The binder covers a surface of Arabidopsis translation initiation factor 3 subunit I where hydrophobic side chains from helices and a strand lie among loops with exposed backbone. An 88-residue minibinder meets it with its third and fourth helices.

The target sequence: MAAYLLLALLNWSLIDSVSRSIESVYVQEDSVRTSKEMEIKTSPEEDWFSVVQHESGHFLVGYLLGVLPRHYEIPTLEAVRQNVSNVTGRVEFVGFEFLKQLMKDDVDGQMNQGNISSKTLNNFSCVILGGMVTEHILFGYSEGLYSDIVKLNDVLRWLGFTESEKEAHIKWAVSNTVSLLHSHKEARVSLAETMAKAKPISTCIEAIESAISTHQI

The starting binder: MSIDYDDLLDDVEDVDDILDAIDDLDPNDKDDVLDFIEALIAELGIESSMMLIYRMYINLIENGELTPERNAKFVAVYFYLMEKRGEQ

A model of the two together, with the target as the first chain:
Amino acid sequence: MAAYLLLALLNWSLIDSVSRSIESVYVQEDSVRTSKEMEIKTSPEEDWFSVVQHESGHFLVGYLLGVLPRHYEIPTLEAVRQNVSNVTGRVEFVGFEFLKQLMKDDVDGQMNQGNISSKTLNNFSCVILGGMVTEHILFGYSEGLYSDIVKLNDVLRWLGFTESEKEAHIKWAVSNTVSLLHSHKEARVSLAETMAKAKPISTCIEAIESAISTHQI
Amino acid sequence: MSIDYDDLLDDVEDVDDILDAIDDLDPNDKDDVLDFIEALIAELGIESSMMLIYRMYINLIENGELTPERNAKFVAVYFYLMEKRGEQ
């Protein structure tokens, strides 16, 4: 009884933190642009660690929801140290590539081509937020990662959501993604370590499954 | 571990026949893909079908056997399996 109440309160606090971060992004777009350079006093190792964690969030949420990870890239620490260009990681998903193609090839503009089920949309939405939510879990904030919100907005706009519907959907997706990542912390940590070593996807999946099995026992 | 729970992979003796069927698909013909998926679901159920397609896809990637043509076919199959699951 008490443990369930404590977990609920912790999830609410985390959901509030993520929601405030998203709201801050929208307020900045609608108000006077105040460019406050954040004095980022992080080492390349800390930056690299953040990238690894962010991408592990995407990967894990995708795997758990059946949105199939097909490829991932983690920059080397050396590439981060050199800081020559936009050095970042990524995770590619089977469903996302097909969806992106549908969005580009939608010659009808609104007919049967753009329809996806609400369950698939819900799953995609959680995967898109997986990186940002992981950063909030680990660091209490997510800096410079507005791309997750922009991607989700683009999908929702393509589907014809009103601004009110977008806000409601994003709030739901944050809550669900927080719950998923909070419940599978050990799996994400094991996955992140495996991804950091650039292991094949099958090895990454084994790390997830092994952690899930151990946790349930 | 997941293999221990996936009796489907152990029971499907004709994975090569399924791959041959996928290789014959036109990924741009939605009805062709849906007909294949309906047959697969009827035999294995939706969750087992998704797991089978996923494991086949990953194996092709890791063995260097995923051509651009195969990729288009698997991507279409998996996407419409996801849609089918979402309709239930």

All structures and outcomes here are computed, not measured in experiments. Each variant is compared with the reference, the best design up to that point.

What happens with Val75Asn, in the binder's fourth helix? The modelled interface improves, and this variant becomes the reference. Valine rests against target Val94 and Phe98, whereas asparagine hydrogen-bonds to the backbone of target Gly95. Binder Tyr54 also gains contact with Val94. A small amide probably suits this spot because it gives exposed backbone a polar partner.

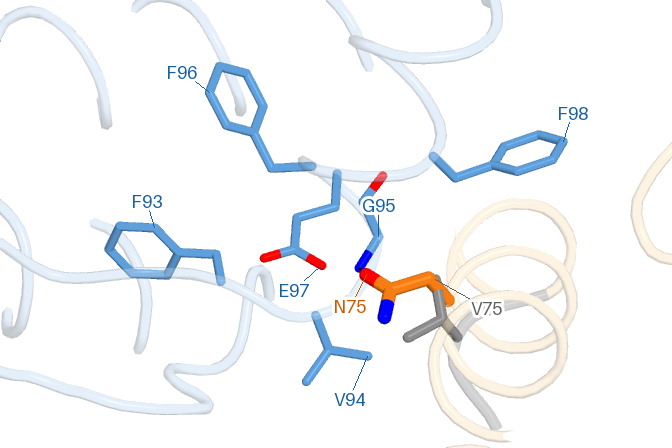
Val75Asn beside target Val94, Gly95 and Phe98, with the old side chain gray, the new one orange and target residues blue. Each close-up shows one of several predicted models, with close polar atoms joined by dashes; the description keeps to bonds found in a majority of the models.

How does Tyr54Leu, in the third helix, fare? Predicted binding is sharply reduced. Tyrosine lies against target Leu68, Pro69, Val94 and Ile205 and hydrogen-bonds to the Pro69 backbone. The leucine variant cannot be placed reliably on the target, so its contacts are unknown. Presumably the site needs the broad ring, the hydroxyl or both.

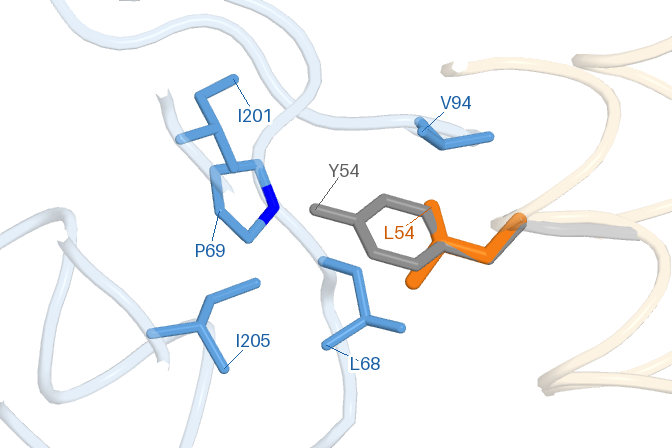
Tyr54Leu overlaid on the earlier design's pose, near target Leu68, Pro69, Val94 and Ile205.

What does Gly86Ala do near the end of the fourth helix? Predicted binding is essentially unchanged, and glycine stays. Alanine keeps the backbone hydrogen bond to target Lys119 and adds side-chain contact with it, while binder Asn71 loses a hydrogen bond to target Glu97.

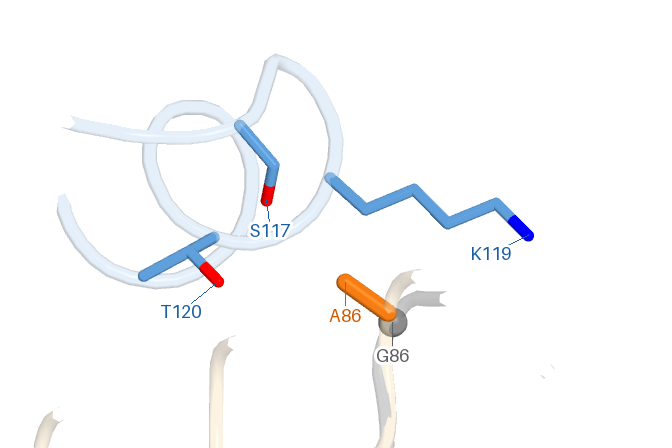
Gly86Ala near target Ser117, Lys119 and Thr120.

And Asn59Ser, in the third helix? Predicted affinity holds about level, so the reference stands. Neither side chain engages the target steadily. Binder Phe79 and Met82 now touch target Gly95, with no evident benefit.

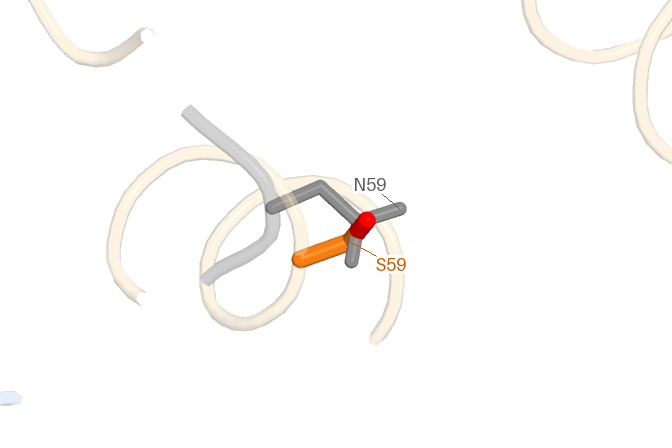
Asn59Ser, with no target residue close enough to draw.

What follows from Asn75Leu? The result is a large predicted loss. Leucine leans on target Val94 but cannot make asparagine's hydrogen bond to Gly95. The bond between binder Asn71 and target Glu97 also goes, and new contacts from binder Glu62 and Tyr78 do not compensate. With valine and leucine both behind asparagine, hydrophobic contact seems a poor substitute for that backbone bond.

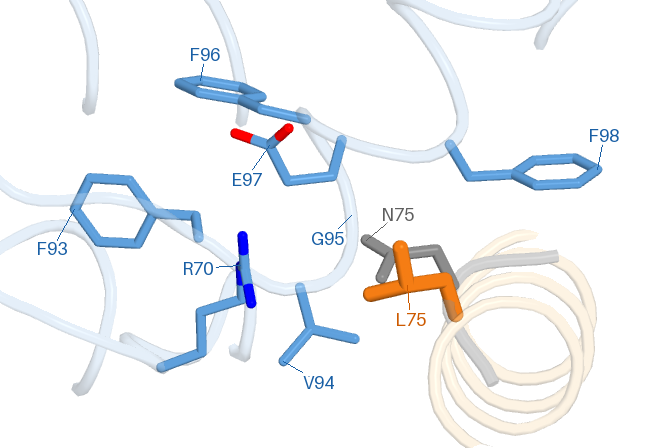
Asn75Leu near target Val94, Gly95 and Glu97.

What if Asn71Asp, also in the fourth helix, is paired with Gly86Ala? Predicted affinity increases, and both mutations enter the reference. Position 71 trades its hydrogen bond to target Glu97 for a salt bridge with target Arg70. Ala86 touches target Lys119, here without the backbone bond, while binder Met82 gains target Gly95 and binder Phe79 loses target Leu102. Since Gly86Ala alone makes no difference, the new charge pair is the likelier cause.

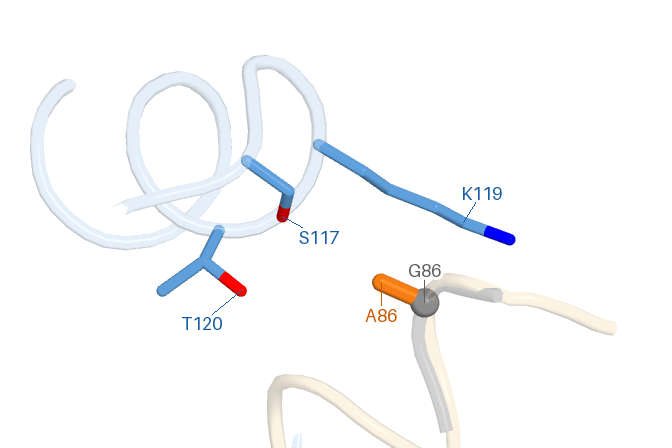
Gly86Ala near target Ser117, Lys119 and Thr120.

How does the design respond to Tyr80Phe, in the fourth helix? The modelled interface is about as good as before, and the mutation is not kept. Either ring sits against target Phe98, so the hydroxyl appears dispensable. Binder Ile58 and Glu62 pick up contacts with target Ile201 and Ser202, respectively, to no clear effect.

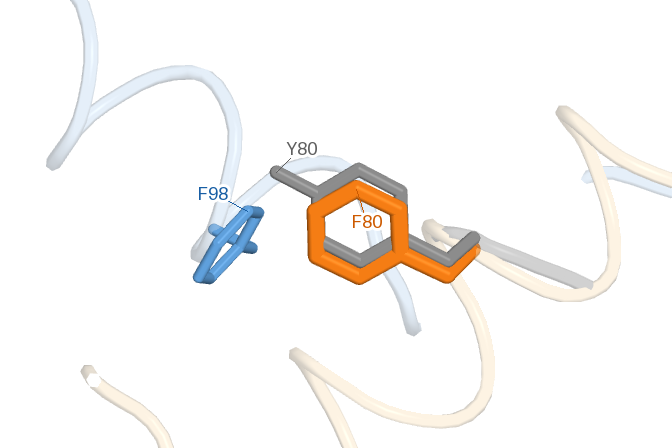
Tyr80Phe beside target Phe98.

What comes of combining Leu25Val, Phe79Trp and Tyr80Phe? There is a predicted gain, and all three are carried forward. Position 25 lies in a loop without steady target contact, and Phe80 still meets target Phe98. In the fourth helix, Trp79 keeps target Phe98, Ile116 and Phe124, gives up Gly95 and adds Leu99 and Leu102. The larger ring plausibly fills this hydrophobic pocket better, though it is not tested alone. Elsewhere, binder Ile58 reaches target Ile201 and binder Glu62 bonds to the backbone of Ile201 and Ser202, while binder Met82 and Glu83 each lose a contact.

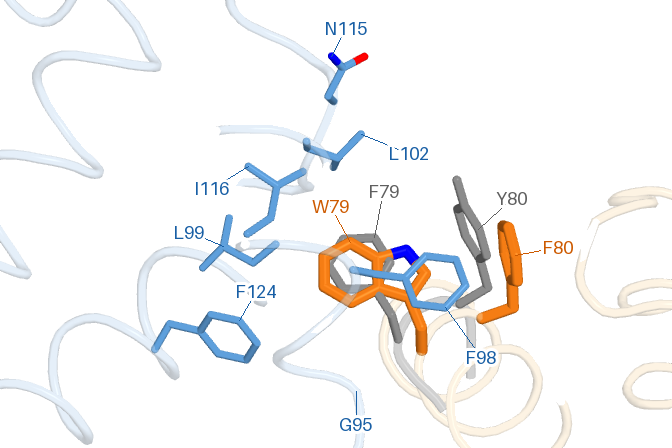
Phe79Trp and Tyr80Phe near target Phe98, Leu99, Leu102, Ile116 and Phe124.

What about Glu62Asp, in the third helix, with Asn75His and Glu83Ser, in the fourth? The modelled interface deteriorates badly. The shorter Asp62 still bonds to target Ser202 but loses the backbone of Ile201 and Ser202. His75 touches target Val94 instead of bonding to Gly95, and binder Tyr54 slips off Val94. Ser83 retains none of glutamate's hydrogen bonds to target Ser117 and Thr120. Three polar links suffer at once, so the loss cannot be assigned to one.

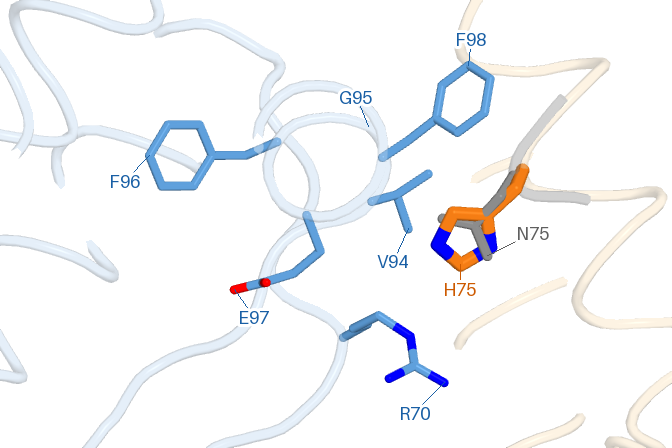
Asn75His near target Val94, Gly95 and Phe98.

Where do Glu38Asp and Glu43Lys, in the second helix, lead when joined by Glu87Gln, in the fourth? Predicted binding stays much the same, and none is adopted. These positions make no lasting target contact before or after, which probably explains why even a charge reversal is tolerated.

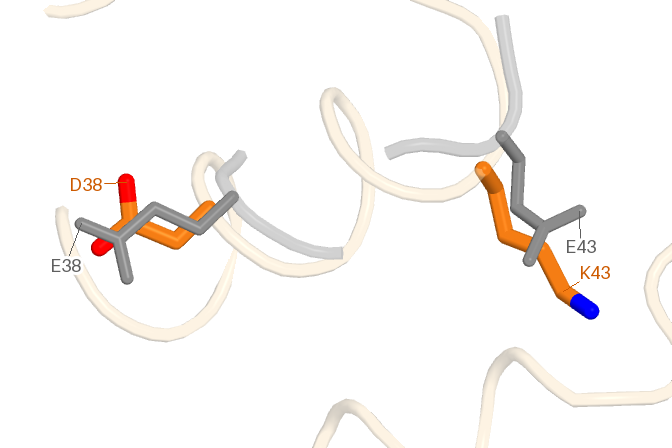
Glu38Asp and Glu43Lys, with no target residue within drawing range.

What is the effect of Tyr57Val, in the third helix, together with Glu62Asp and Ala86Leu? Predicted affinity decreases. Tyr57 hydrogen-bonds to target Arg70 and lies against it and Val94, but valine only touches Arg70. Asp62 has no steady partner, and binder Ile58 leaves target Ile201. Leu86 keeps its hold on target Lys119 and adds Thr120, and binder Trp79 gains a bond to the backbone of target Asn115. The losses along the third helix seem to outweigh these additions, though no mutation is isolated.

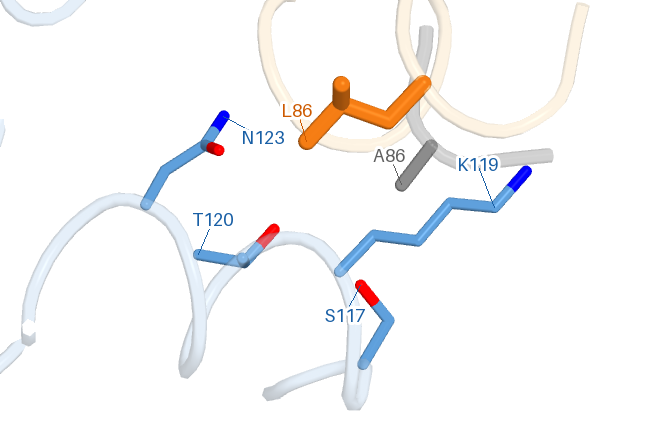
Ala86Leu near target Lys119, Thr120 and Asn123.

How does Glu83Lys perform on its own? Predicted binding is greatly reduced. Glutamate hydrogen-bonds to the backbone and side chain of target Ser117 and to Thr120, whereas lysine makes no steady contact. Lysine can donate hydrogen bonds but cannot accept them, and Ser83 also fails to engage here, suggesting that the site needs an acceptor with glutamate's reach.

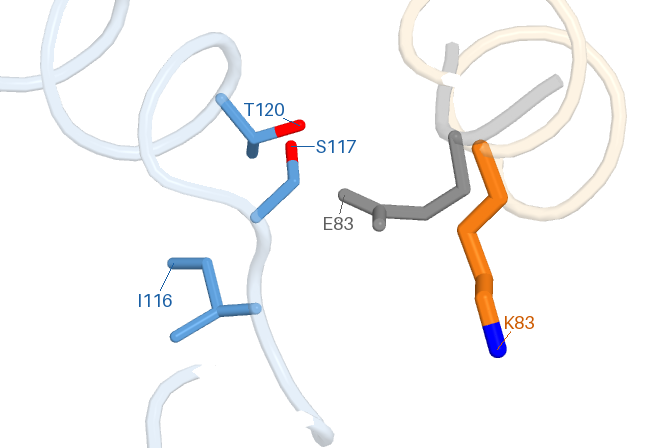
Glu83Lys near target Ile116, Ser117 and Thr120.

What happens when Glu62Asp accompanies Ala76Leu and Tyr78Phe, both in the fourth helix? The outcome is a predicted loss. Asp62 only grazes target Pro200 and Ser202. Leu76, though larger, loses alanine's contact with target Phe98. Phe78 stays on target Leu68 and Val94 but, lacking a hydroxyl, drops the bond to the Gly66 backbone. Binder Met50 gains Gly66, and binder Tyr54 loses Val94. Every variant with Asp62 falls behind, which hints that it is too short, but each carries other mutations too.

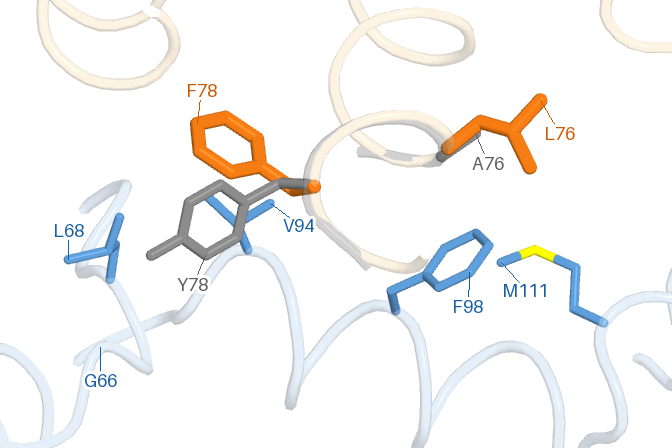
Tyr78Phe and Ala76Leu near target Gly66, Leu68, Val94 and Phe98.

What do Asp32Ser, in the second helix, and Ala72Lys, in the fourth, bring? The modelled interface hardly changes, and the reference remains. Neither position has a steady target partner, even with lysine's longer reach.

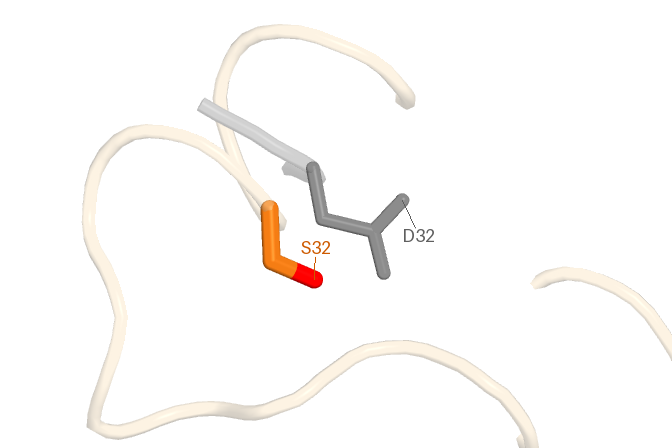
Asp32Ser, with no target residue near enough to show.

And Asp11Asn, in a loop, with Ile22Val, in the first helix? There is no clear predicted gain or loss, so neither is kept. Old and new side chains alike lack steady contact with the target.

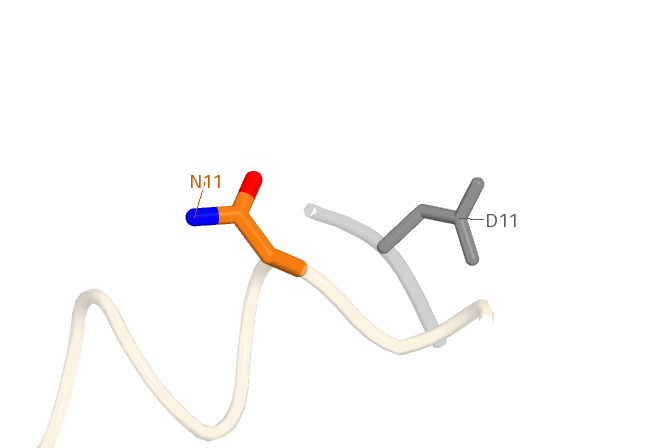
Asp11Asn, with no target residue close enough to draw.

The best design overall carries Leu25Val, Asn71Asp, Val75Asn, Phe79Trp, Tyr80Phe and Gly86Ala. Its predicted binding is much improved over the start, and its interface is modelled with confidence.

Its sequence: MSIDYDDLLDDVEDVDDILDAIDDVDPNDKDDVLDFIEALIAELGIESSMMLIYRMYINLIENGELTPERDAKFNAVYWFLMEKRAEQ

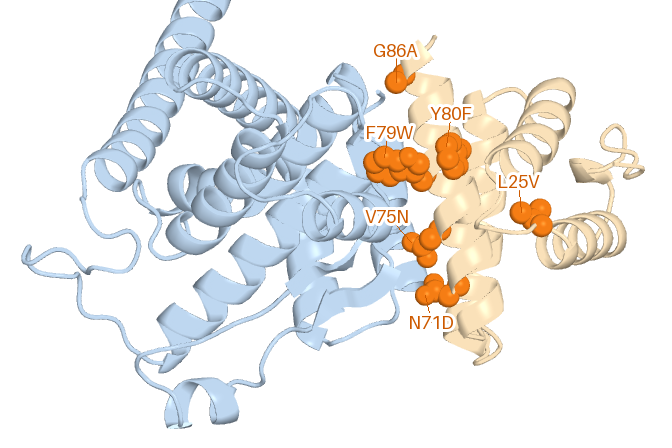
The final complex, with the target pale blue, the binder pale orange and side chains that differ from the start as orange spheres.

For this target, the predictions favor aromatic rings on the hydrophobic patches. Binder Tyr54 covers target Leu68, Val94 and Ile205, and binder Trp79 fills the pocket around target Phe98, Leu102 and Phe124. Binder Tyr57 and Tyr78 each combine packing with a hydrogen bond, while position 80 accepts tyrosine or phenylalanine. Binder Ala76, Ile58 and Met82 supply further nonpolar contact.

They also favor polar side chains of the appropriate length: binder Asn75 for the target Gly95 backbone, Glu83 for target Ser117 and Thr120, and probably Asp71 for target Arg70 and Glu62 for target Ile201 and Ser202. The clearest things to avoid are leucine at binder position 54 or 75 and lysine at 83. Shortening Glu62, Glu83 or Tyr57, enlarging Ala76, placing histidine at 75 and removing the Tyr78 hydroxyl are suspect, though seen only in combinations. Changes confined to positions without target contact bring no predicted benefit.